Editing a nanobody against a bacterial RNA-binding protein

The target was a bacterial RNA-binding protein: MSGLTHLIIDGSNILHAWPELRALLKRDRDAARARLIDRLAPIHDLEAIRLTLVFDGRGPELVVEHPVGPASFSIIYTPAGTTADDVIEQLVARSATPATCLVATDDQAERSTIEAAGAAWCSARELEARSATASQRQTANTARLNRQTAKTWRTPPPC

The starting nanobody, numbered sequentially along its chain, was: QVQLVESGGGSVQAGGSLRLSCAASGSLSSNMSLGWFRQAPGKEREGVAALSGGTGKTYYADSVKGRFTVSLDNAKNTVYLQMNSLKPEDTALYYCAAFYLGGLITLSESLYDYWGQGTQVTVSA

A model of the two together, with the target as the first chain:
Amino acid sequence: MSGLTHLIIDGSNILHAWPELRALLKRDRDAARARLIDRLAPIHDLEAIRLTLVFDGRGPELVVEHPVGPASFSIIYTPAGTTADDVIEQLVARSATPATCLVATDDQAERSTIEAAGAAWCSARELEARSATASQRQTANTARLNRQTAKTWRTPPPC
Amino acid sequence: QVQLVESGGGSVQAGGSLRLSCAASGSLSSNMSLGWFRQAPGKEREGVAALSGGTGKTYYADSVKGRFTVSLDNAKNTVYLQMNSLKPEDTALYYCAAFYLGGLITLSESLYDYWGQGTQVTVSA
Repeated sequence: MSGLTHLIIDGSNILHAWPELRALLKRDRDAARARLIDRLAPIHDLEAIRLTLVFDGRGPELVVEHPVGPASFSIIYTPAGTTADDVIEQLVARSATPATCLVATDDQAERSTIEAAGAAWCSARELEARSATASQRQTANTARLNRQTAKTWRTPPPC
Repeated sequence: QVQLVESGGGSVQAGGSLRLSCAASGSLSSNMSLGWFRQAPGKEREGVAALSGGTGKTYYADSVKGRFTVSLDNAKNTVYLQMNSLKPEDTALYYCAAFYLGGLITLSESLYDYWGQGTQVTVSA
């Protein structure tokens, strides 16, 4: 994805779409959300892009967390009465460069809205493939570096 | 681009009041959310109060609920923080901040794009 600067993920949509996460979601929503964060981290680490994952919340305010560490990987929990797709639409609308935003969702209404705002979308299956590719590359890079030189951990950039 | 300038800081005895002002050098719009943050010496910056430019909704940190009130004067492009019943633990550098996200409010600083330079509030026992 040449020119991509911001990957935005409809977390509720993906939780229901990926078979592993859908199964886990039936038992433990927090575990399913944590697993999704883990699956997305290789994309953020290897592609050097801003990543925003949006979940529906129930509180009075919007909450932003950075569980991976860098501010470039954000988890947003929406306030009660505001859906993830409402927040995603506004994130695209506030972007100075909406053409460099990619929204991961299978929801057709959401796709239409973000296209009207100038952004692109990818399917949940495409996101899953991107995650798997990034994980494979991260594993291969670590093995190569361990063989060649003293270990140099990639730390999150300072914000 | 929005520039924010705080004023109204100073020294006051516990139990006193202060009113902080935040003047904006751009139009405040219904898409804009505004917040007050504070940083005490040796502590991380924390959210104090937030206000939606569009809906007028407000949200406060538990530590200031009932004592602090945030308000907006659209005609003057100015946000206020009225601080009553001040305590020594309210001593901090106070920042005004803003961001655009459909008027949603948050005490999470990471969404705030525009920041003032801060105004000092000191509350003596």

Every structure and outcome here was computed, with prediction standing in for an assay.

1. The M32I+L104I+I105V edits were predicted to compromise affinity for the target severely. In the parent sequence, L104 in CDR3 lay against target loop residues L62 and T82, and I105 shared a main-chain hydrogen bond with target L62. M32 in CDR1 had no steady contact. The candidate could not be placed reliably on the target, so its contacts were unknown and no single edit could be blamed. The starting design remained the parent sequence.

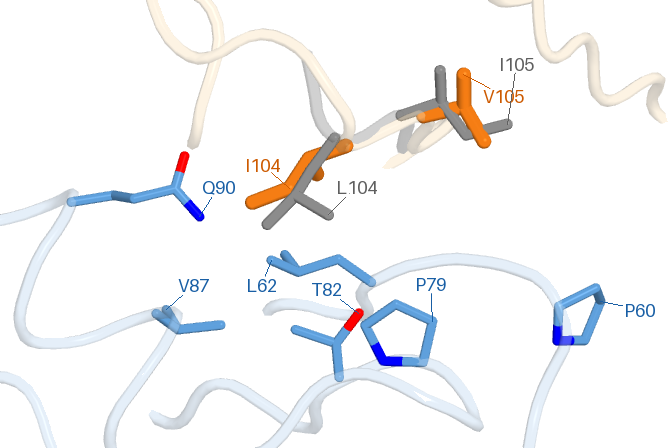
L104I and I105V are overlaid on the parent pose near target L62, P79 and T82, with old side chains gray, new ones orange and target residues blue. Only one of the repeated predictions is pictured each time, with dashes for its possible hydrogen bonds; the text counts only contacts that most of the models share.

2. Tighter binding to the target was computed for T55N. The edit exchanged a hydroxyl-bearing side chain in CDR2 for an amide. Neither residue touched the target consistently, so the contacts did not explain the gain. T55N was carried forward into the parent sequence.

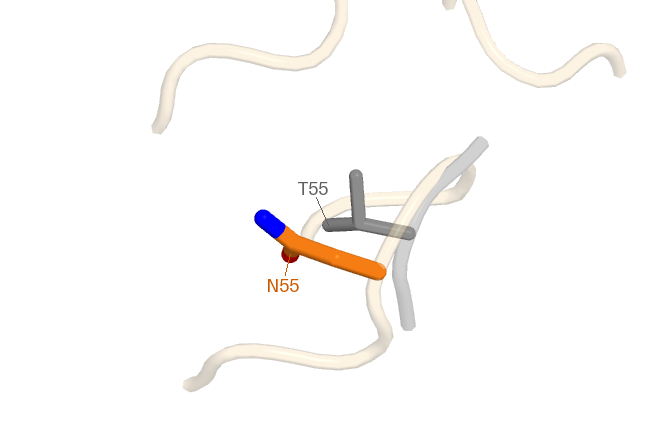
T55N is shown, with no target residue close enough to be drawn.

3. With Y100W+T106V+S110W in place, the parent sequence was predicted to be much the better binder. All three CDR3 positions had made hydrogen bonds: the Y100 backbone to target R94, T106 to the backbone of target L62, and S110 to target H66. No dependable complex emerged for the candidate. Losing the hydroxyls at 106 and 110 or adding two bulky indoles might have been responsible, but these effects were not separated. The edits were dropped.

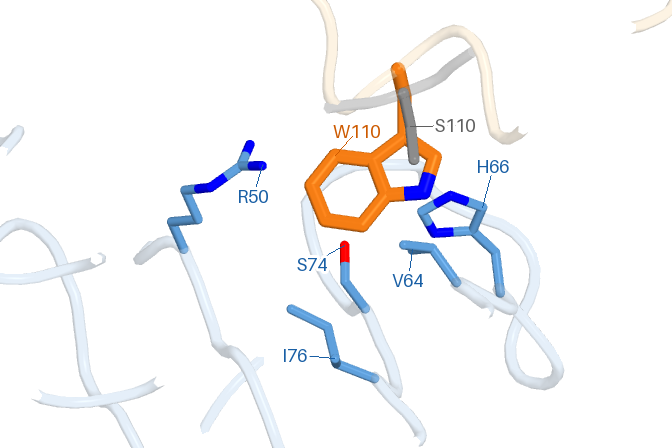
S110W is overlaid on the parent pose near target V64, H66 and I76.

4. The Y100H edit was predicted to compromise affinity greatly. Y100 had bonded to target helix residue R94 through its backbone, which histidine also possesses, yet the candidate had no well-defined position on the target. That contact therefore did not explain the loss, although tyrosine may have helped to shape CDR3. Y100 was retained.

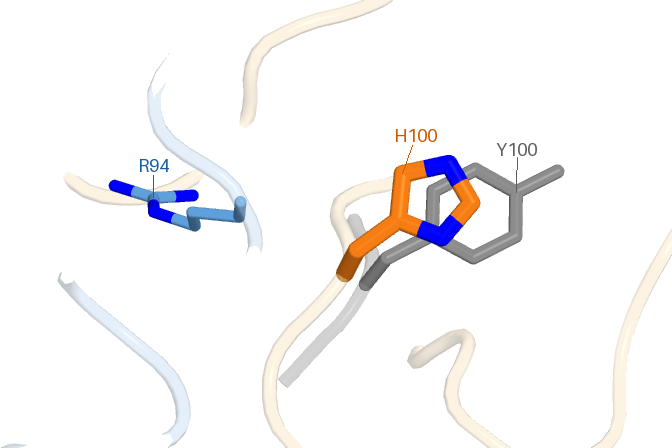
Y100H is shown beside target R94.

5. Much weaker binding was computed for T106S. T106 had rested against target L62 and hydrogen-bonded to its backbone, whereas the candidate's placement was uncertain. Serine keeps the hydroxyl but lacks threonine's methyl group, which may have supported packing or loop shape in this particular sequence. The parent sequence was unchanged.

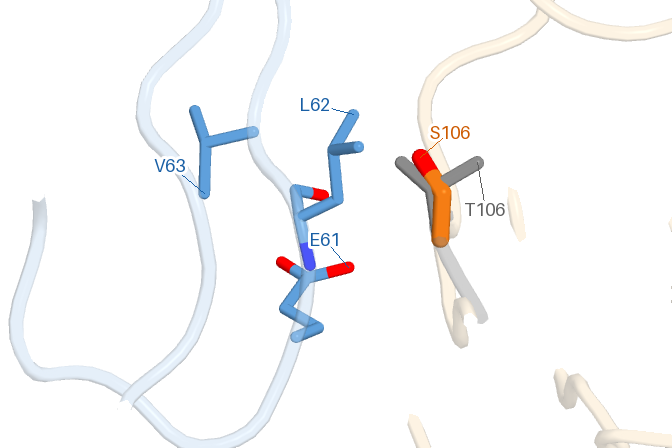
T106S is overlaid on the parent pose near target E61, L62 and V63.

6. Once G102R+I105V+L111I was introduced, the parent sequence was predicted to be outperformed as a binder. G102 had only grazed target helix residue Q90, whereas R102 packed against it and made a backbone hydrogen bond to it. V105 kept the main-chain bond with target L62. I111 touched target V64 but gave up leucine's contact with target L62. Elsewhere in CDR3, L104 gained target P79, L101 lost target L91, and Y100 traded its hydrogen bond to target R94 for packing. Arginine's long side chain plausibly supplied surface that glycine lacked, but no edit could be credited alone. All three were carried forward.

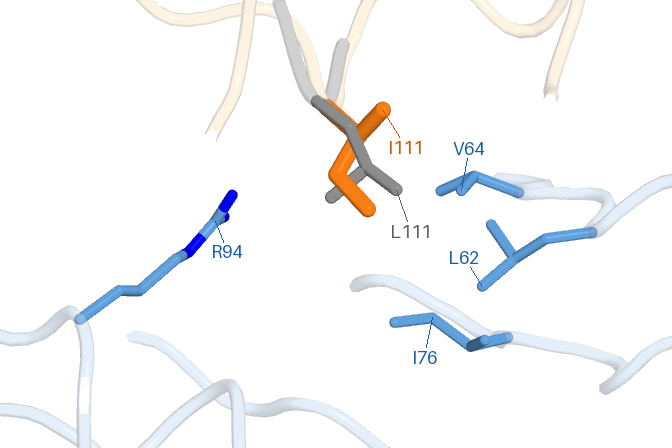
L111I is shown with target L62, V64, I76 and R94.

7. The Y59F+F99L+I111V edits were predicted to reduce affinity sharply. Y59 in CDR2 had leaned on target loop residues P60 and E61, while in CDR3 F99 brushed target R94 and I111 met target V64. The candidate yielded no trustworthy bound structure. Each edit made a side chain smaller, so lost packing was a possible cause, though it could not be traced to one position. None was kept.

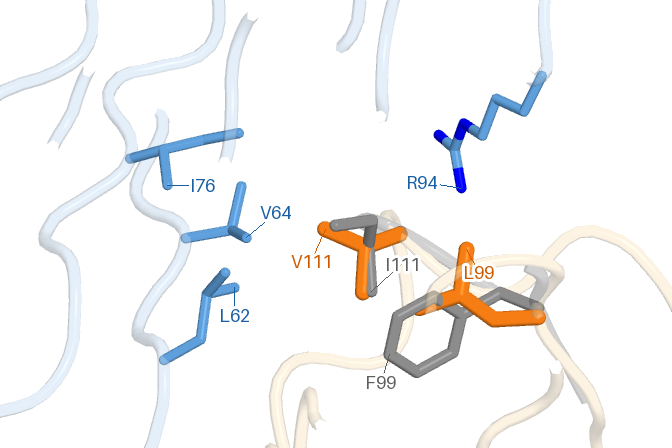
I111V and F99L are overlaid on the parent pose near target L62, V64, I76 and R94.

8. Far weaker binding was computed for L101D. L101 in CDR3 had sat against Q90 on the target helix, and with aspartate there the binding arrangement was unresolved. The same helix presents the nonpolar V87 and L91, so a short, charged side chain probably suited these surroundings poorly. Leucine stayed.

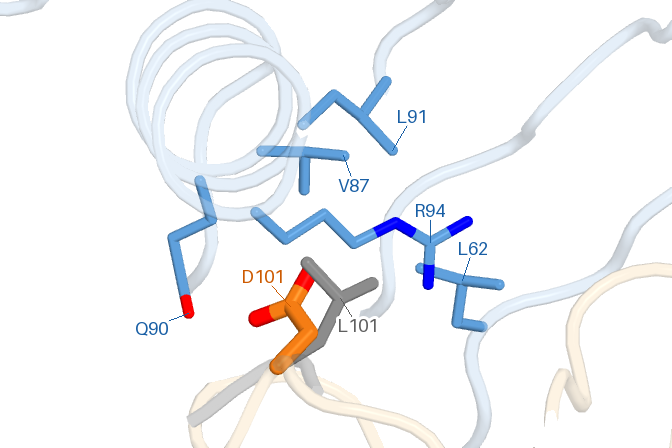
L101D is overlaid on the parent pose near target V87, Q90, L91 and R94.

9. Against F99Q+R102S+V105Y, the parent sequence was predicted to remain the better binder by a wide margin. F99 had made only glancing contact with target R94, but R102 engaged target Q90 and V105 paired its backbone with target L62. No reliable contacts could be read for the candidate. Shortening residue 102 or crowding the backbone pairing with a tyrosine ring might have contributed, as might the polar residue at 99. The edits were discarded.

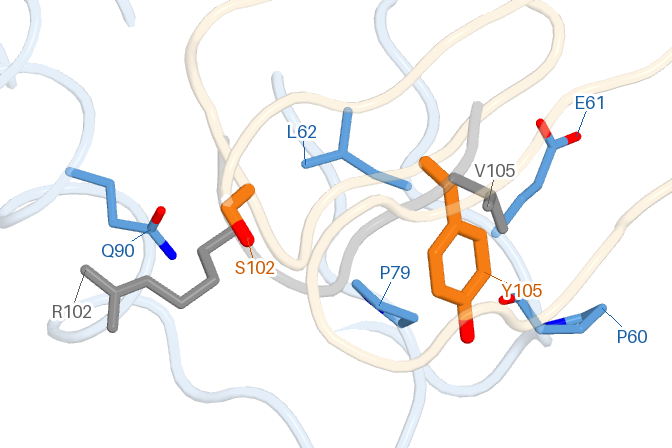
V105Y and R102S are overlaid on the parent pose near target E61, L62 and Q90.

10. The T106S edit was predicted to boost affinity for the target. Like threonine, S106 lay against target L62 and hydrogen-bonded to its backbone. Its neighbor V105 gained contact with target E61, while Y100 lost its packing with target R94. The same edit had been strongly unfavorable in candidate 5, before G102R+I105V+L111I was present. Those edits may have altered the loop so that the methyl group was no longer useful; the worth of an edit evidently depended on the sequence around it. T106S was carried forward.

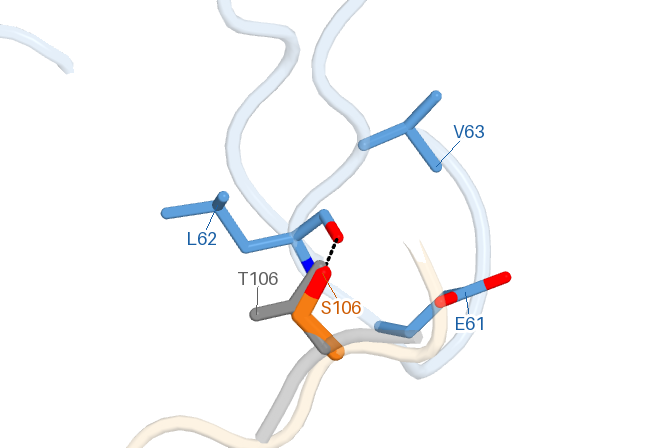
T106S is shown with target E61, L62 and V63.

11. The L101H+I111M+D113Y edits were predicted to compromise affinity heavily. L101 and I111 had contacted target Q90 and V64, respectively, and D113 in CDR3 had formed a salt bridge with target R94. The candidate found no convincing position on the target. Tyrosine could not supply the negative charge for that bridge, but the other two edits might also have mattered. The parent sequence stood.

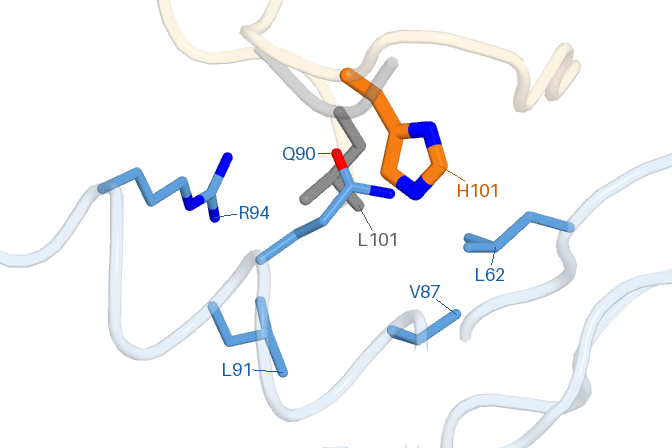
L101H is overlaid on the parent pose near target V87, Q90, L91 and R94.

12. Much weaker binding was computed for D113A. Alanine removed the carboxylate that had paired with target R94, and the complex could no longer be modelled with confidence. Because this edit came alone and added no bulk, it suggested that the salt bridge was an important anchor. D113 was retained.

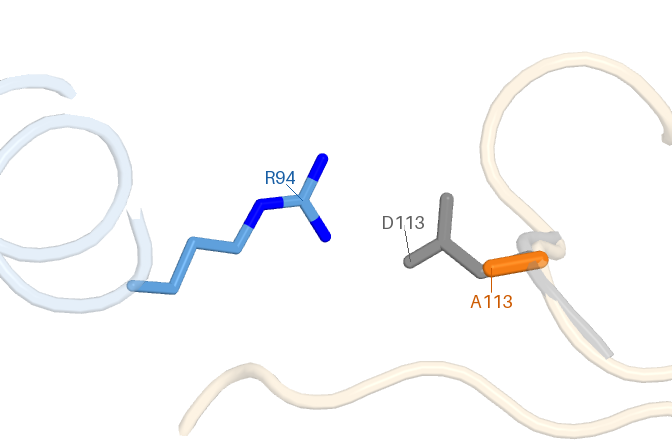
D113A is overlaid on the parent pose beside target R94.

13. With L101N+S106K+D113W in place, the parent sequence was expected to be by far the better binder. The edits replaced the leucine against target Q90, the hydroxyl bonded to the backbone of target L62, and the acid paired with target R94. The candidate's own contacts were indeterminate. Candidate 12 suggested that losing the acid could suffice, so little could be concluded about the other two edits. All were dropped.

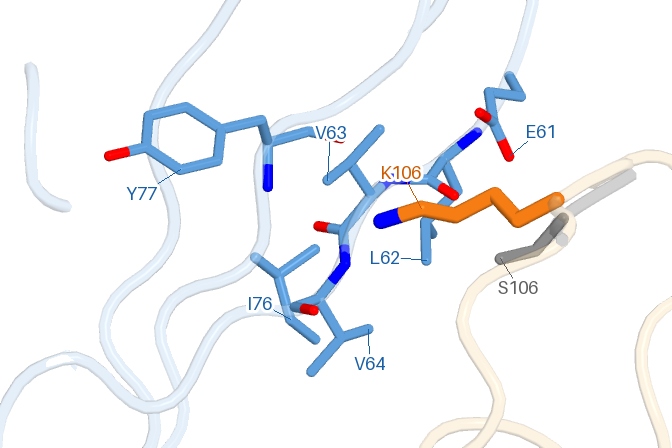
S106K is overlaid on the parent pose near target E61, L62, V63 and V64.

14. The I111F edit was predicted to lower affinity greatly. I111 had touched only V64 on a target strand, whereas F111 reached target L62, V64, I76, L91 and R94, and binder L107 gained packing against target E61. The wider contacts did not account for the loss. The rigid ring may have been too large to fit this mostly hydrophobic patch without strain. Isoleucine was kept.

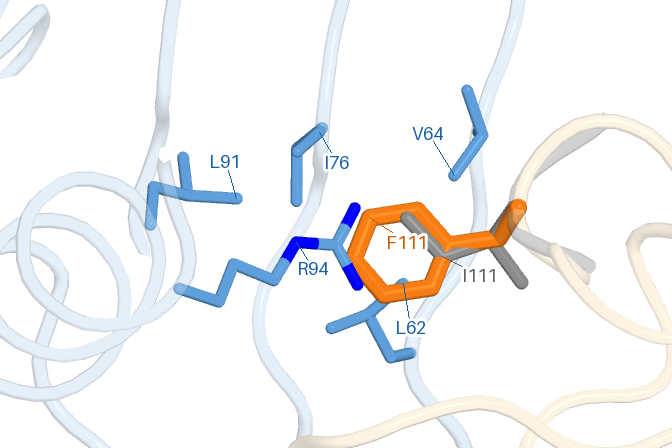
I111F is shown with target L62, V64, I76, L91 and R94.

15. Far weaker binding was computed for S106Y+I111E+D113M. S106 had bonded to the backbone of target L62, I111 had rested on target V64, and D113 had paired with target R94. No credible bound arrangement was obtained. A large ring at 106, a charge facing nonpolar surface at 111 and the missing salt bridge were all plausible causes. The edits were not adopted.

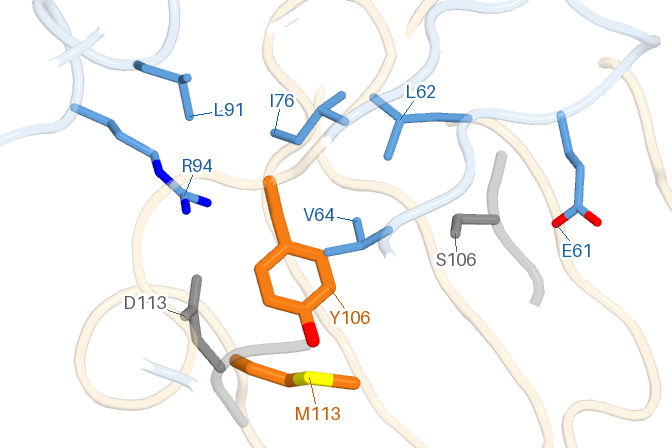
S106Y and D113M are overlaid on the parent pose near target E61, L62, V64 and R94.

The best design was candidate 10, which carried T55N+G102R+I105V+T106S+L111I. Its interface was modelled with confidence, and it was predicted to bind far better than the starting nanobody.

Its sequence was: QVQLVESGGGSVQAGGSLRLSCAASGSLSSNMSLGWFRQAPGKEREGVAALSGGNGKTYYADSVKGRFTVSLDNAKNTVYLQMNSLKPEDTALYYCAAFYLRGLVSLSESIYDYWGQGTQVTVSA

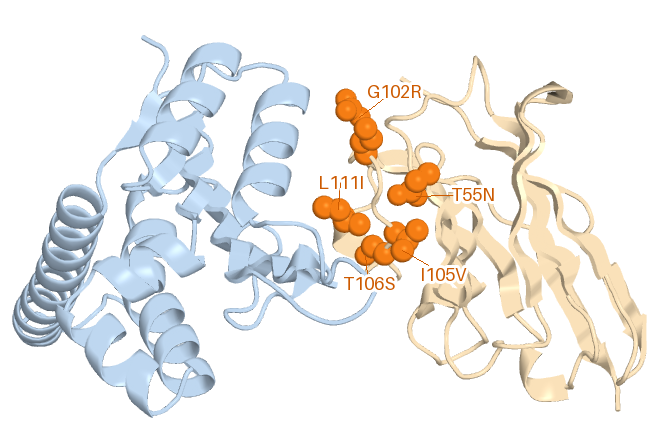
The whole final complex is shown with the target pale blue, the binder pale orange and the side chains that differ from the start as orange spheres.

The predictions favored a binder whose CDR3 ran along target residues E61 to H66 and also reached the helix bearing Q90 and R94. The backbones of binder V105 and L107 bonded to target L62 and E61, while small hydroxyl side chains at binder 106, 108 and 110 bonded to the backbones of target L62 and V64 and to target H66. Medium-sized aliphatic residues supplied packing: L101 on target Q90, L104 on target P79 and T82, and I111 on target V64. Binder R102 made a backbone bond to target Q90, and an acid at 113 paired with target R94. In CDR2, K57 bonded to the backbone of target P60, Y59 covered target P60 and E61, and asparagine was favored at 55 despite making no steady contact.

The predictions disfavored removing the binder's charge at 113, or placing aspartate at 101, histidine at 100 or phenylalanine at 111, even though that ring added contacts. They favored serine over threonine at 106 only once R102, V105 and I111 were present.